User: The target is YolD-like protein: MKEKINRAAQFMPFDALKGLQQALREREEKMSRVSKKELTEEQNEQISCKLNLLCKGDYAEVIYYLKGHYLSLGGRVTEINAPYKYLVILNRKIPFSEIYKISLGEGKTD

The starting nanobody, numbered sequentially like the target, is: DVQLQASGGGSVQAGGSLRLSCVASQNISSFNHSGWYRQVPGSQRERVALISSRMTYIAGSVEGRFTISRDNAKNSIYLQMNNLKPEDSAVYYCRAFRGRLYWGQGTQVTVSS

Folding the sequences together gives this model.
Amino acid sequence: MKEKINRAAQFMPFDALKGLQQALREREEKMSRVSKKELTEEQNEQISCKLNLLCKGDYAEVIYYLKGHYLSLGGRVTEINAPYKYLVILNRKIPFSEIYKISLGEGKTD
Amino acid sequence: DVQLQASGGGSVQAGGSLRLSCVASQNISSFNHSGWYRQVPGSQRERVALISSRMTYIAGSVEGRFTISRDNAKNSIYLQMNNLKPEDSAVYYCRAFRGRLYWGQGTQVTVSS
């Protein structure tokens, strides 16, 4: 990350300083984005197996891709929609295609 | 129209063992998955173990003590429960999934110390 020149920000009007700070945060967010990783056949099979074990009301933890970032979310599944290929946890709709990793939570899977 | 009948519950002292059985009215090989849940009064049902043709799942609180298995010829799903603890006391329910969920009647497990 290249350093900005703080002296210029020190002398700016209050409204312009807020706008500059926000623009710098937005640039940092864009620069921190990563490409979506391609999954191996084994990784895809593991996700498929675990999705097959899940029903509405079951607890699950997912790592999924959203707008350049991998995010983690855990909770009870409130909806699983096989035709449209998504699930919902904590009011977040997560497409199956965006899942990087899914765990059934407290426990061991074979 | 799928019926599941669980049995094998009972009272046992801590450290003891029990084997739960769940007999299905139809071929269990046709289910996507099946398994066992348990419930203590006043709490939500919690997942204990699941089994499919592709994998098994065992909850961390019972890992190393409980084992799930199935026998397609007998249309049965089993939960072998070893080294039982008082916190394992609950009503145990068999569950199966094929297009929709099917639940068996519960079987009570009581572990006294």
């Amino acid at each position: 990350m290249k350093e900005k020149i703080n002296r210029a920000a020190q002398f700016m009007p209050f409204d312009a300083l807020k706008g500059l700070q926000q623009a710098l945060r937005e640039r940092e967010e864009k620069m921190s984005r990563v490409s979506k990783k391609e999954l191996t056949e084994e990784q895809n099979e593991q996700i498929s197996c675990k999705l097959n074990l899940l029903c509405k009301g079951d607890y699950a933890e997912v790592i999924y891709y959203l707008k350049g970032h991998y995010l983690s979310l855990g909770g009870r599944v409130t909806e699983i929609n096989a035709p449209y290929k998504y699930l919902v946890i904590l009011n977040r709709k997560i497409p199956f295609s965006e899942i990087y990793k899914i765990s059934l939570g407290e426990g061991k899977t074979d | 129209d799928v019926q599941l009948q669980a049995s094998g519950g009972g009272s046992v002292q801590a450290g003891g063992s029990l084997r739960l059985s769940c007999v299905a009215s139809q071929n269990i090989s046709s289910f996507n998955h099946s398994g066992w849940y348990r419930q203590v009064p006043g709490s939500q049902r919690e997942r204990v173990a699941l089994i499919s043709s592709r994998m098994t799942y065992i909850a961390g609180s019972v890992e190393g003590r409980f084992t799930i298995s199935r026998d397609n010829a007998k249309n049965s799903i089993y939960l072998q429960m070893n080294n039982l603890k008082p916190e394992d006391s609950a009503v145990y329910y068999c569950r199966a999934f094929r297009g929709r969920l099917y639940w068996g009647q519960g079987t009570q497990v009581t572990v006294s110390s």

Expert: All structures and outcomes here are computed predictions, without experimental confirmation.

User: The first trial is Arg95→Lys/Phe97→Ala, in the binder's CDR3. Both residues touch target Cys55, and Arg95 salt-bridges target Asp58. What happens?

Expert: The modelled interaction gets much weaker, with no reliable pose. Shortening both side chains may strip support from around target Cys55.

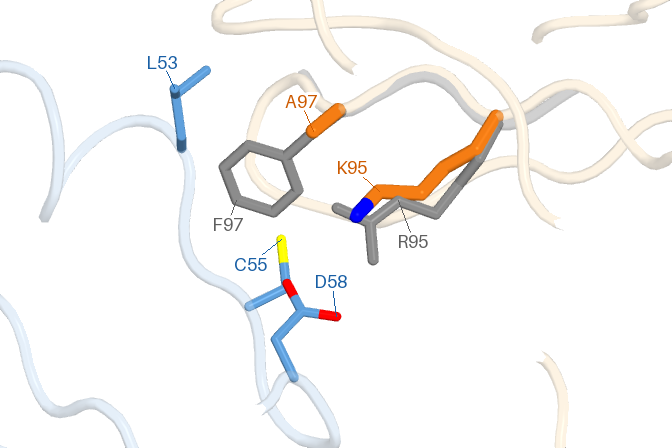
Arg95→Lys/Phe97→Ala overlaid on the parent's pose, with old side chains gray, new ones orange, and target Leu53, Cys55 and Asp58 blue. The close-ups each come from a single predicted structure, whose polar contacts are dashed; the description keeps to bonds found in a majority of the models.

User: And Ile58→Pro/Arg95→Trp? Ile58, in CDR2, shares a backbone hydrogen bond with target Lys108.

Expert: This is predicted to be very harmful, leaving the placement uncertain. Proline may disrupt backbone pairing, and tryptophan cannot replace arginine's charge.

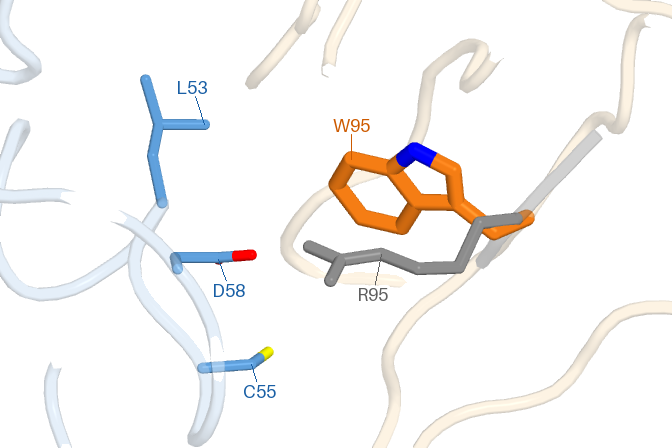
Arg95→Trp overlaid on the parent's pose, near target Cys55 and Asp58.

User: What about Ser34→Thr/Tyr57→Phe/Phe97→Tyr? Ser34 has no stable contact, while Tyr57 lies against target Leu104, Gly107 and Thr109 and hydrogen-bonds Glu106's backbone.

Expert: The modelled interaction weakens. Tyr97 still touches target Cys55, but Phe57 keeps only Leu104. Binder Tyr37 and Thr56 lose bonds to target Asp58 and Asp110, while the framework gains contacts with target Thr109, suggesting a shifted pose.

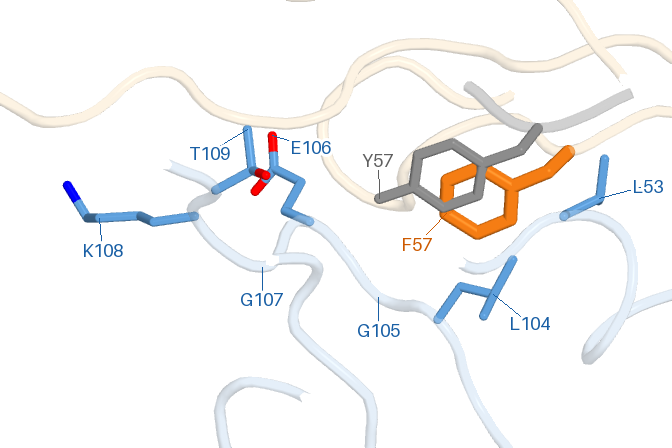
Tyr57→Phe beside target Leu104, Glu106 and Thr109.

User: How does Leu50→Lys/Ser52→Arg/Phe97→Asp fare? In CDR2, Leu50 rests on target Leu53, which Ser52 grazes.

Expert: It is predicted to be very harmful, and no dependable pose emerges. Three new charges probably suit the nonpolar patch at target Leu53 and Cys55 poorly.

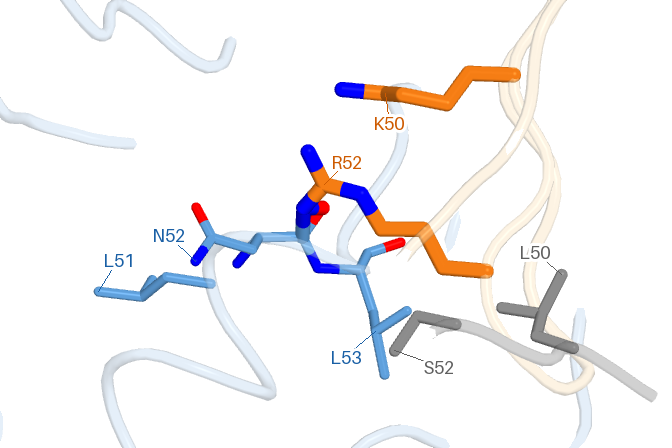
Ser52→Arg and Leu50→Lys near target Asn52 and Leu53.

User: And Arg54→Tyr/Arg95→Lys? Arg54 meets the target helix, salt-bridging Glu45, hydrogen-bonding Ser48 and touching Cys49.

Expert: The pair is predicted to be harmless, and the parent stays. Tyr54 keeps only target Cys49, and Lys95 just brushes Cys55 and Asp58. Both salt bridges seem dispensable here, though a new bond from binder Asn32's backbone to target Asn52 may compensate.

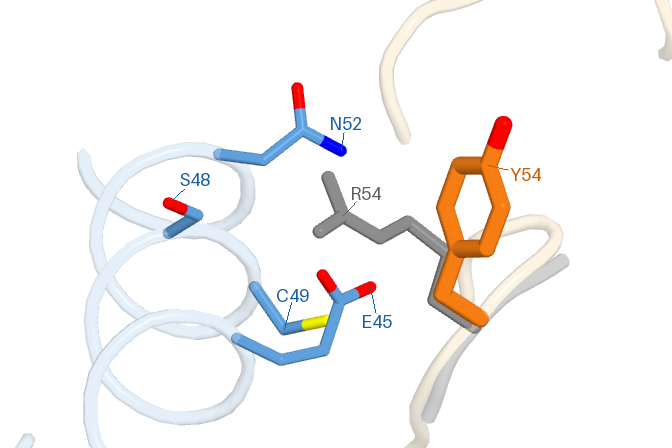
Arg54→Tyr beside target Glu45, Ser48 and Cys49.

User: What about Tyr57→Phe/Leu101→Asp? Tyr57 bonds to target Glu106, and Leu101, in CDR3, touches target Cys55.

Expert: The modelled interaction gets stronger, making this the parent. Phe57 loses the hydrogen bond but keeps target Leu104, Gly107 and Thr109. Asp101 has no lasting contact. Binder Arg47 gains packing against target Asp58, while the hold on target Asp110 loosens. These contacts do not clearly explain the gain.

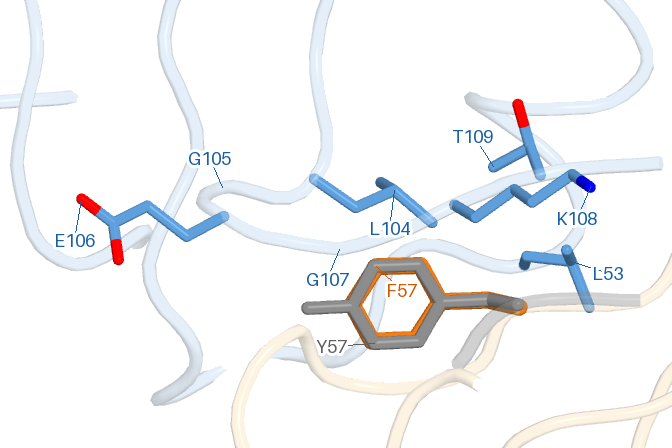
Tyr57→Phe with target Leu104, Gly107 and Thr109.

User: And Ser34→Thr/Phe97→Tyr? Neither residue steadily touches the target in this parent.

Expert: The modelled interaction is essentially unchanged, so neither substitution is kept. Thr34 makes no stable contact, and Tyr97 reaches target Cys55, apparently adding little.

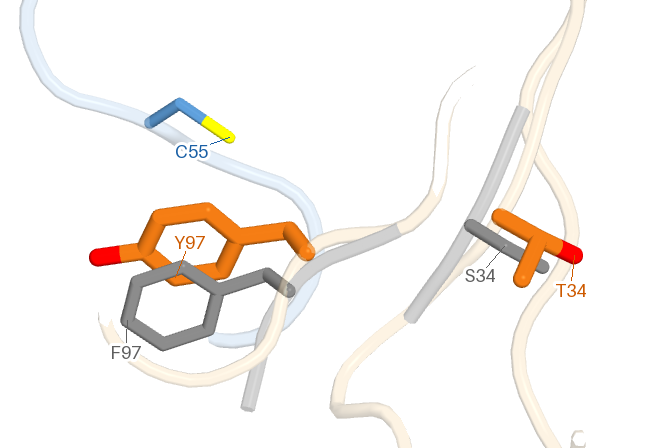
Phe97→Tyr and Ser34→Thr with target Cys55.

User: What does His33→Asn/Ser52→Asn/Phe57→Tyr do? His33, in CDR1, bonds to target Asn52's backbone and touches Leu53 and Cys55. Ser52 skims target Asn52 and Leu53.

Expert: It is predicted to be harmful. Binder Asn52 adds hydrogen bonds to target Cys49 and Asn52, and Tyr57 regains target Glu106, but Asn33 loses Cys55. The added bonds may not repay the cost of shedding water.

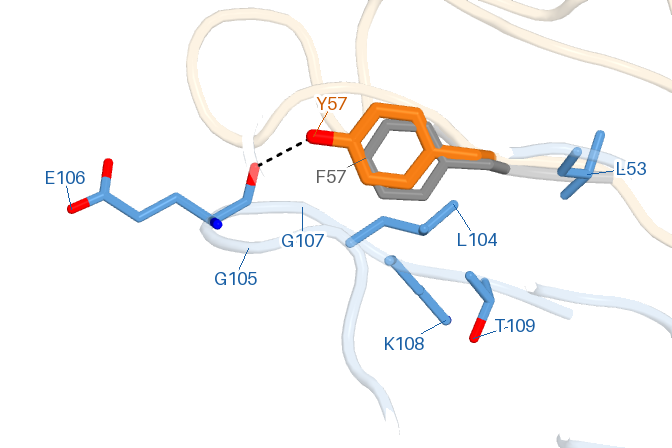
Phe57→Tyr near target Leu104, Glu106 and Thr109.

User: And Leu50→Asn/Phe57→Trp/Arg95→Lys? These currently touch target Leu53, the Leu104 patch and Cys55, respectively.

Expert: The modelled interaction becomes far weaker. Trp57 keeps its patch, but Asn50 and Lys95 scarcely reach their partners, and binder Arg47 loses packing against target Leu104. Since Lys95 is tolerated alongside Tyr54, lost leucine packing or tryptophan's bulk seems the likelier cause.

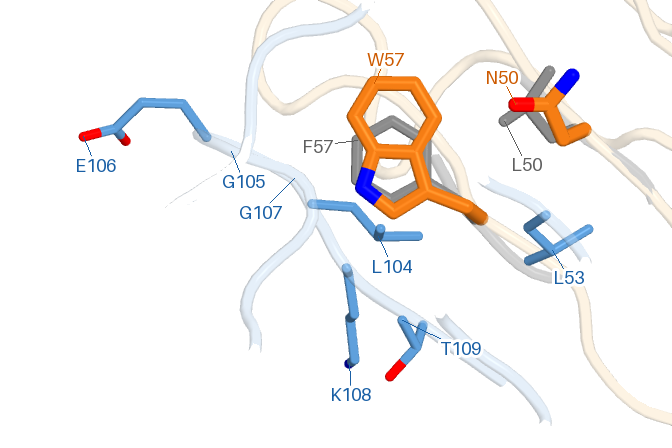
Phe57→Trp and Leu50→Asn near target Leu53, Leu104 and Thr109.

User: How about Leu50→Lys/Arg54→Tyr, changing the partners of target Leu53 and Glu45?

Expert: A much weaker modelled interaction results, without a trustworthy pose. Tyr54 is tolerated in an earlier trial, so suspicion falls on lysine's charge beside target Leu53.

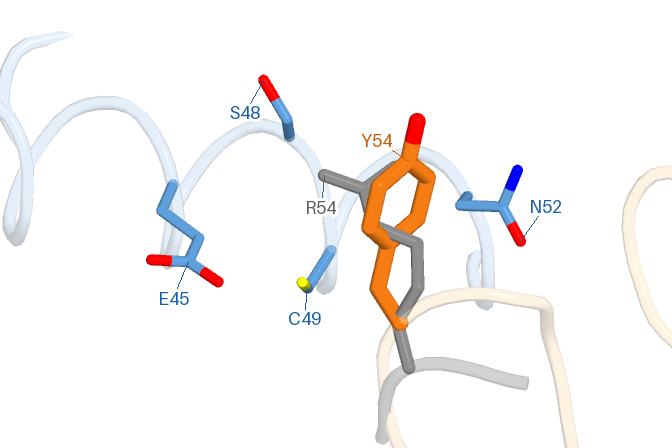
Arg54→Tyr with target Glu45, Ser48 and Cys49.

User: And Ser52→Glu/Arg54→Phe/Thr56→Val? The first two face the target helix, and Thr56 pairs backbones with target Asp110.

Expert: Together they are predicted to be very harmful, and the pose is unresolved. Valine can still pair through its backbone, so glutamate near target Leu53 is a plausible cause, though it is not isolated.

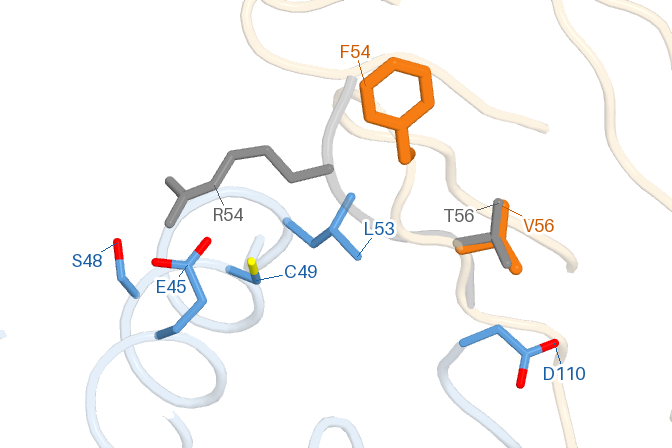
Thr56→Val and Arg54→Phe overlaid on the parent's pose, near target Glu45, Cys49 and Asp110.

User: What of Ile51→Tyr/Thr56→His/Ile58→Phe? Ile51 grazes target Leu53, and the others pair with the target backbone at Asp110 and Lys108.

Expert: The modelled interaction weakens sharply, with no convincing placement. Three bulky rings may distort the CDR2 strand that makes those bonds.

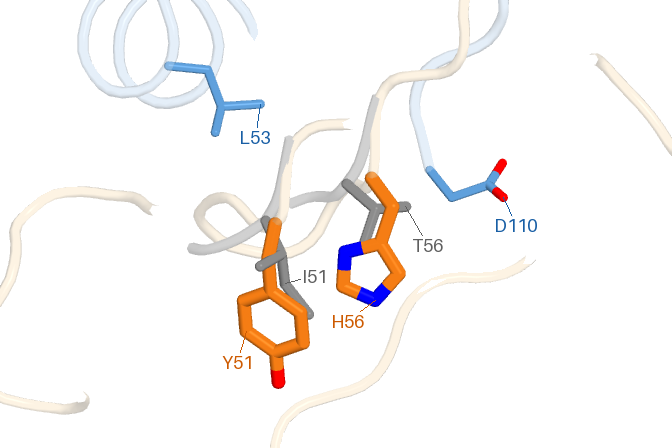
Thr56→His and Ile51→Tyr overlaid on the parent's pose, near target Leu53 and Asp110.

User: And His33→Met/Arg54→Met/Phe57→Tyr? His33 bonds to target Asn52, and Arg54 to target Glu45 and Ser48.

Expert: This trial is predicted to be harmful. Both methionines keep packing but lose those polar bonds, which Tyr57's restored bond to target Glu106 apparently cannot offset.

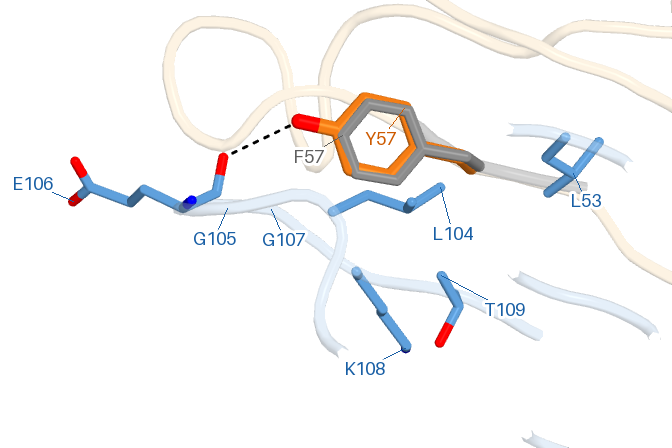
Phe57→Tyr beside target Leu104, Glu106 and Gly107.

User: What about Phe57→Leu/Arg95→Tyr, at the contacts with target Leu104 and Cys55?

Expert: The modelled interaction gets far weaker, and no clear pose forms. Leucine may cover the patch less well than a flat ring, or tyrosine may fit poorly at binder position 95.

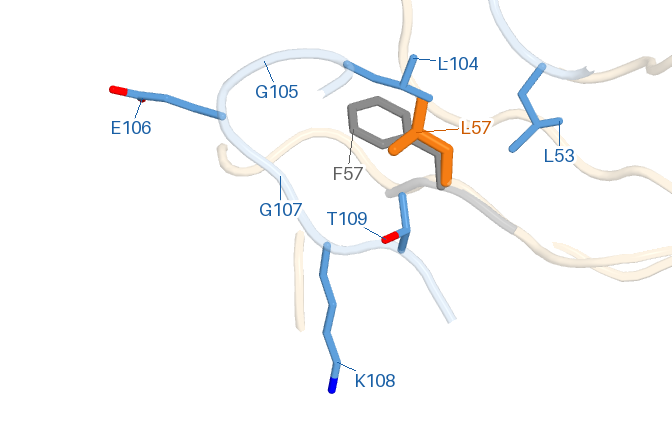
Phe57→Leu overlaid on the parent's pose, near target Leu104, Gly107 and Thr109.

User: And Ile51→Leu/Phe57→Ser? Ile51 hardly reaches target Leu53, while Phe57 covers target Leu104, Gly107 and Thr109.

Expert: The pair is predicted to be very harmful, again without a reliable pose. Losing the aromatic ring is the likelier reason, as the other substitution is conservative.

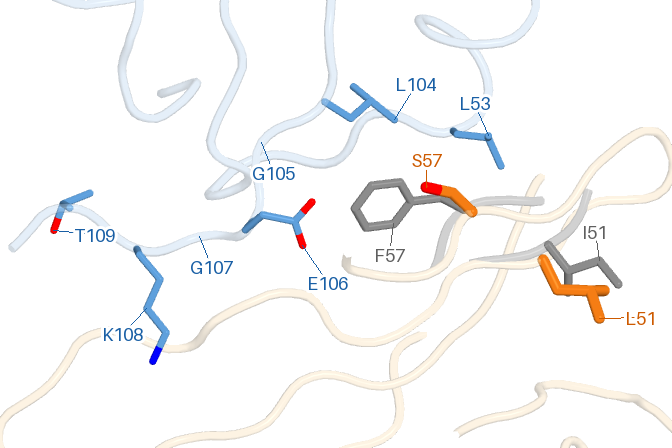
Phe57→Ser and Ile51→Leu near target Leu53, Leu104 and Thr109.

User: How does His33→Ser/Ser34→Thr/Arg98→Lys fare? Only His33 has stable contacts, with target Asn52, Leu53 and Cys55.

Expert: It is predicted to be helpful and becomes the parent. Ser33 touches target Leu53 and bonds to its backbone. Binder Arg95 gains a bond to target Lys56's backbone, Phe97 reaches that lysine too, and Phe57 adds target Glu106. The smaller serine may let the surfaces settle closer, though no substitution can be credited alone.

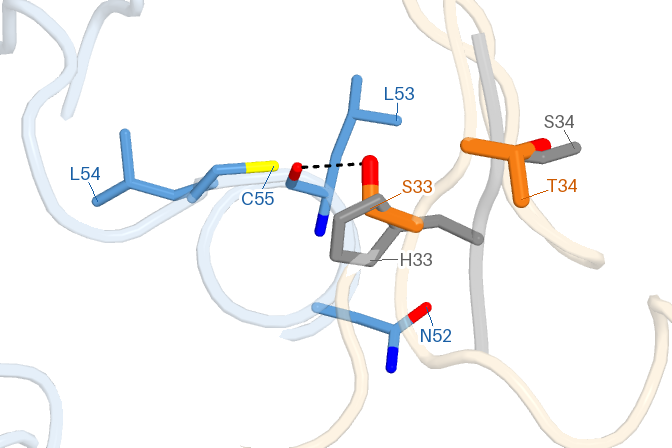
His33→Ser and Ser34→Thr near target Asn52, Leu53 and Cys55.

User: And Phe97→Tyr/Arg100→Asp? Phe97 now lies against target Cys55 and Lys56, and Arg100 has no steady partner.

Expert: The modelled interaction strengthens, and both substitutions carry forward. Tyr97 keeps both contacts, Asp100 has no stable one, and binder Leu50 adds target Cys55. Closer packing or the changed CDR3 charge might contribute.

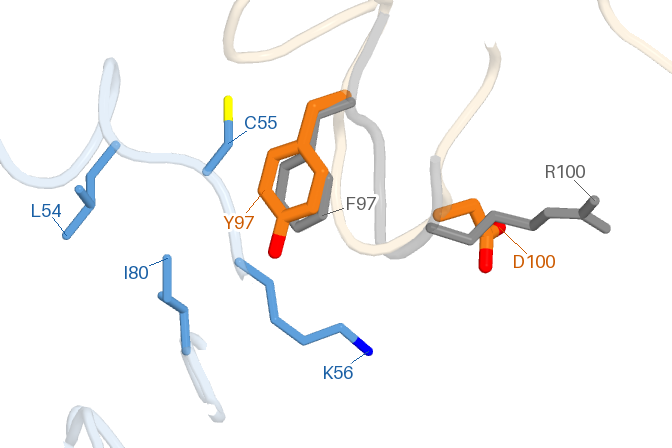
Phe97→Tyr and Arg100→Asp with target Cys55, Lys56 and Ile80.

User: What about Leu50→Lys/Arg54→Ala/Arg95→Pro? Leu50 touches target Leu53 and Cys55, and the arginines salt-bridge target Glu45 and Asp58.

Expert: The modelled interaction gets much weaker. Lys50 touches target Leu53 and bonds to its backbone but loses Cys55. Ala54 scarcely reaches the target, and Pro95 has no lasting contact. Lost packing and salt bridges probably add up, and proline may strain the backbone.

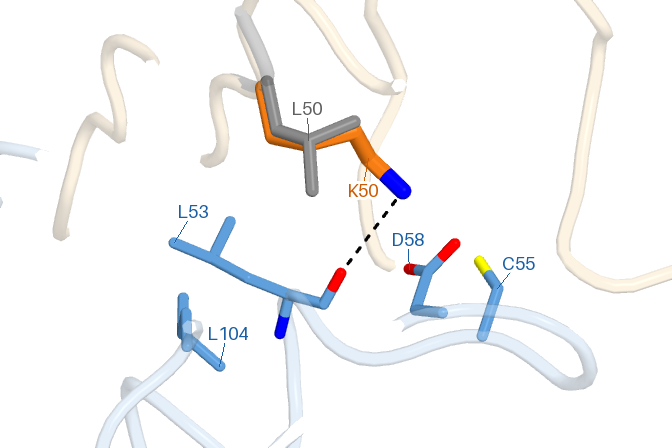
Leu50→Lys near target Leu53, Cys55, Asp58 and Leu104.

User: Which design is best overall?

Expert: The one carrying His33→Ser/Ser34→Thr/Tyr57→Phe/Phe97→Tyr/Arg98→Lys/Arg100→Asp/Leu101→Asp, whose modelled interaction is far stronger than the starting design's: DVQLQASGGGSVQAGGSLRLSCVASQNISSFNSTGWYRQVPGSQRERVALISSRMTFIAGSVEGRFTISRDNAKNSIYLQMNNLKPEDSAVYYCRAYKGDDYWGQGTQVTVSS

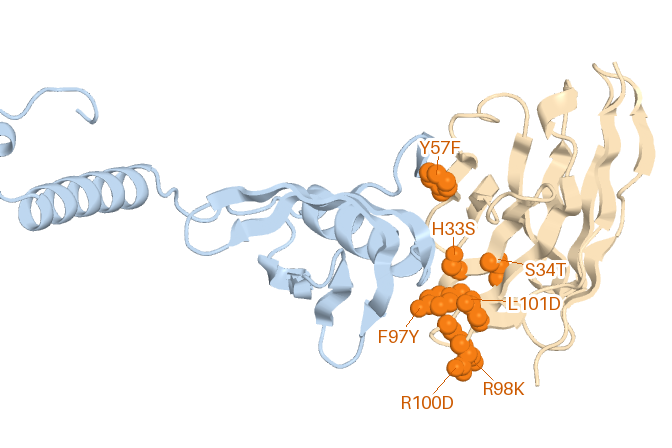
The final complex, with the target pale blue, the binder pale orange and the changed side chains as orange spheres.

User: What does this target want from a binder?

Expert: The predictions favor a nonpolar CDR2 core, with Leu50 and Met55 against target Leu53, and Phe57 over target Leu104, Gly107 and Thr109. Alongside, binder Thr56, Ile58 and Gly60 pair backbones with target Asp110, Lys108 and Glu106.

Around that core, they favor a small polar Ser33 by target Leu53 and an aromatic residue at binder position 97 over target Cys55 and Lys56. Binder Tyr37, Arg47 and Arg95 supply polar partners for target Asp58. Binder Arg54 pairs with target Glu45, though tyrosine can be tolerated there.

They disfavor polar or charged residues at binder position 50, charges at 52, losing the ring at 57, rings along the strand at 51, 56 and 58, and aromatics or proline at 95. Each preference is inferred from combined substitutions.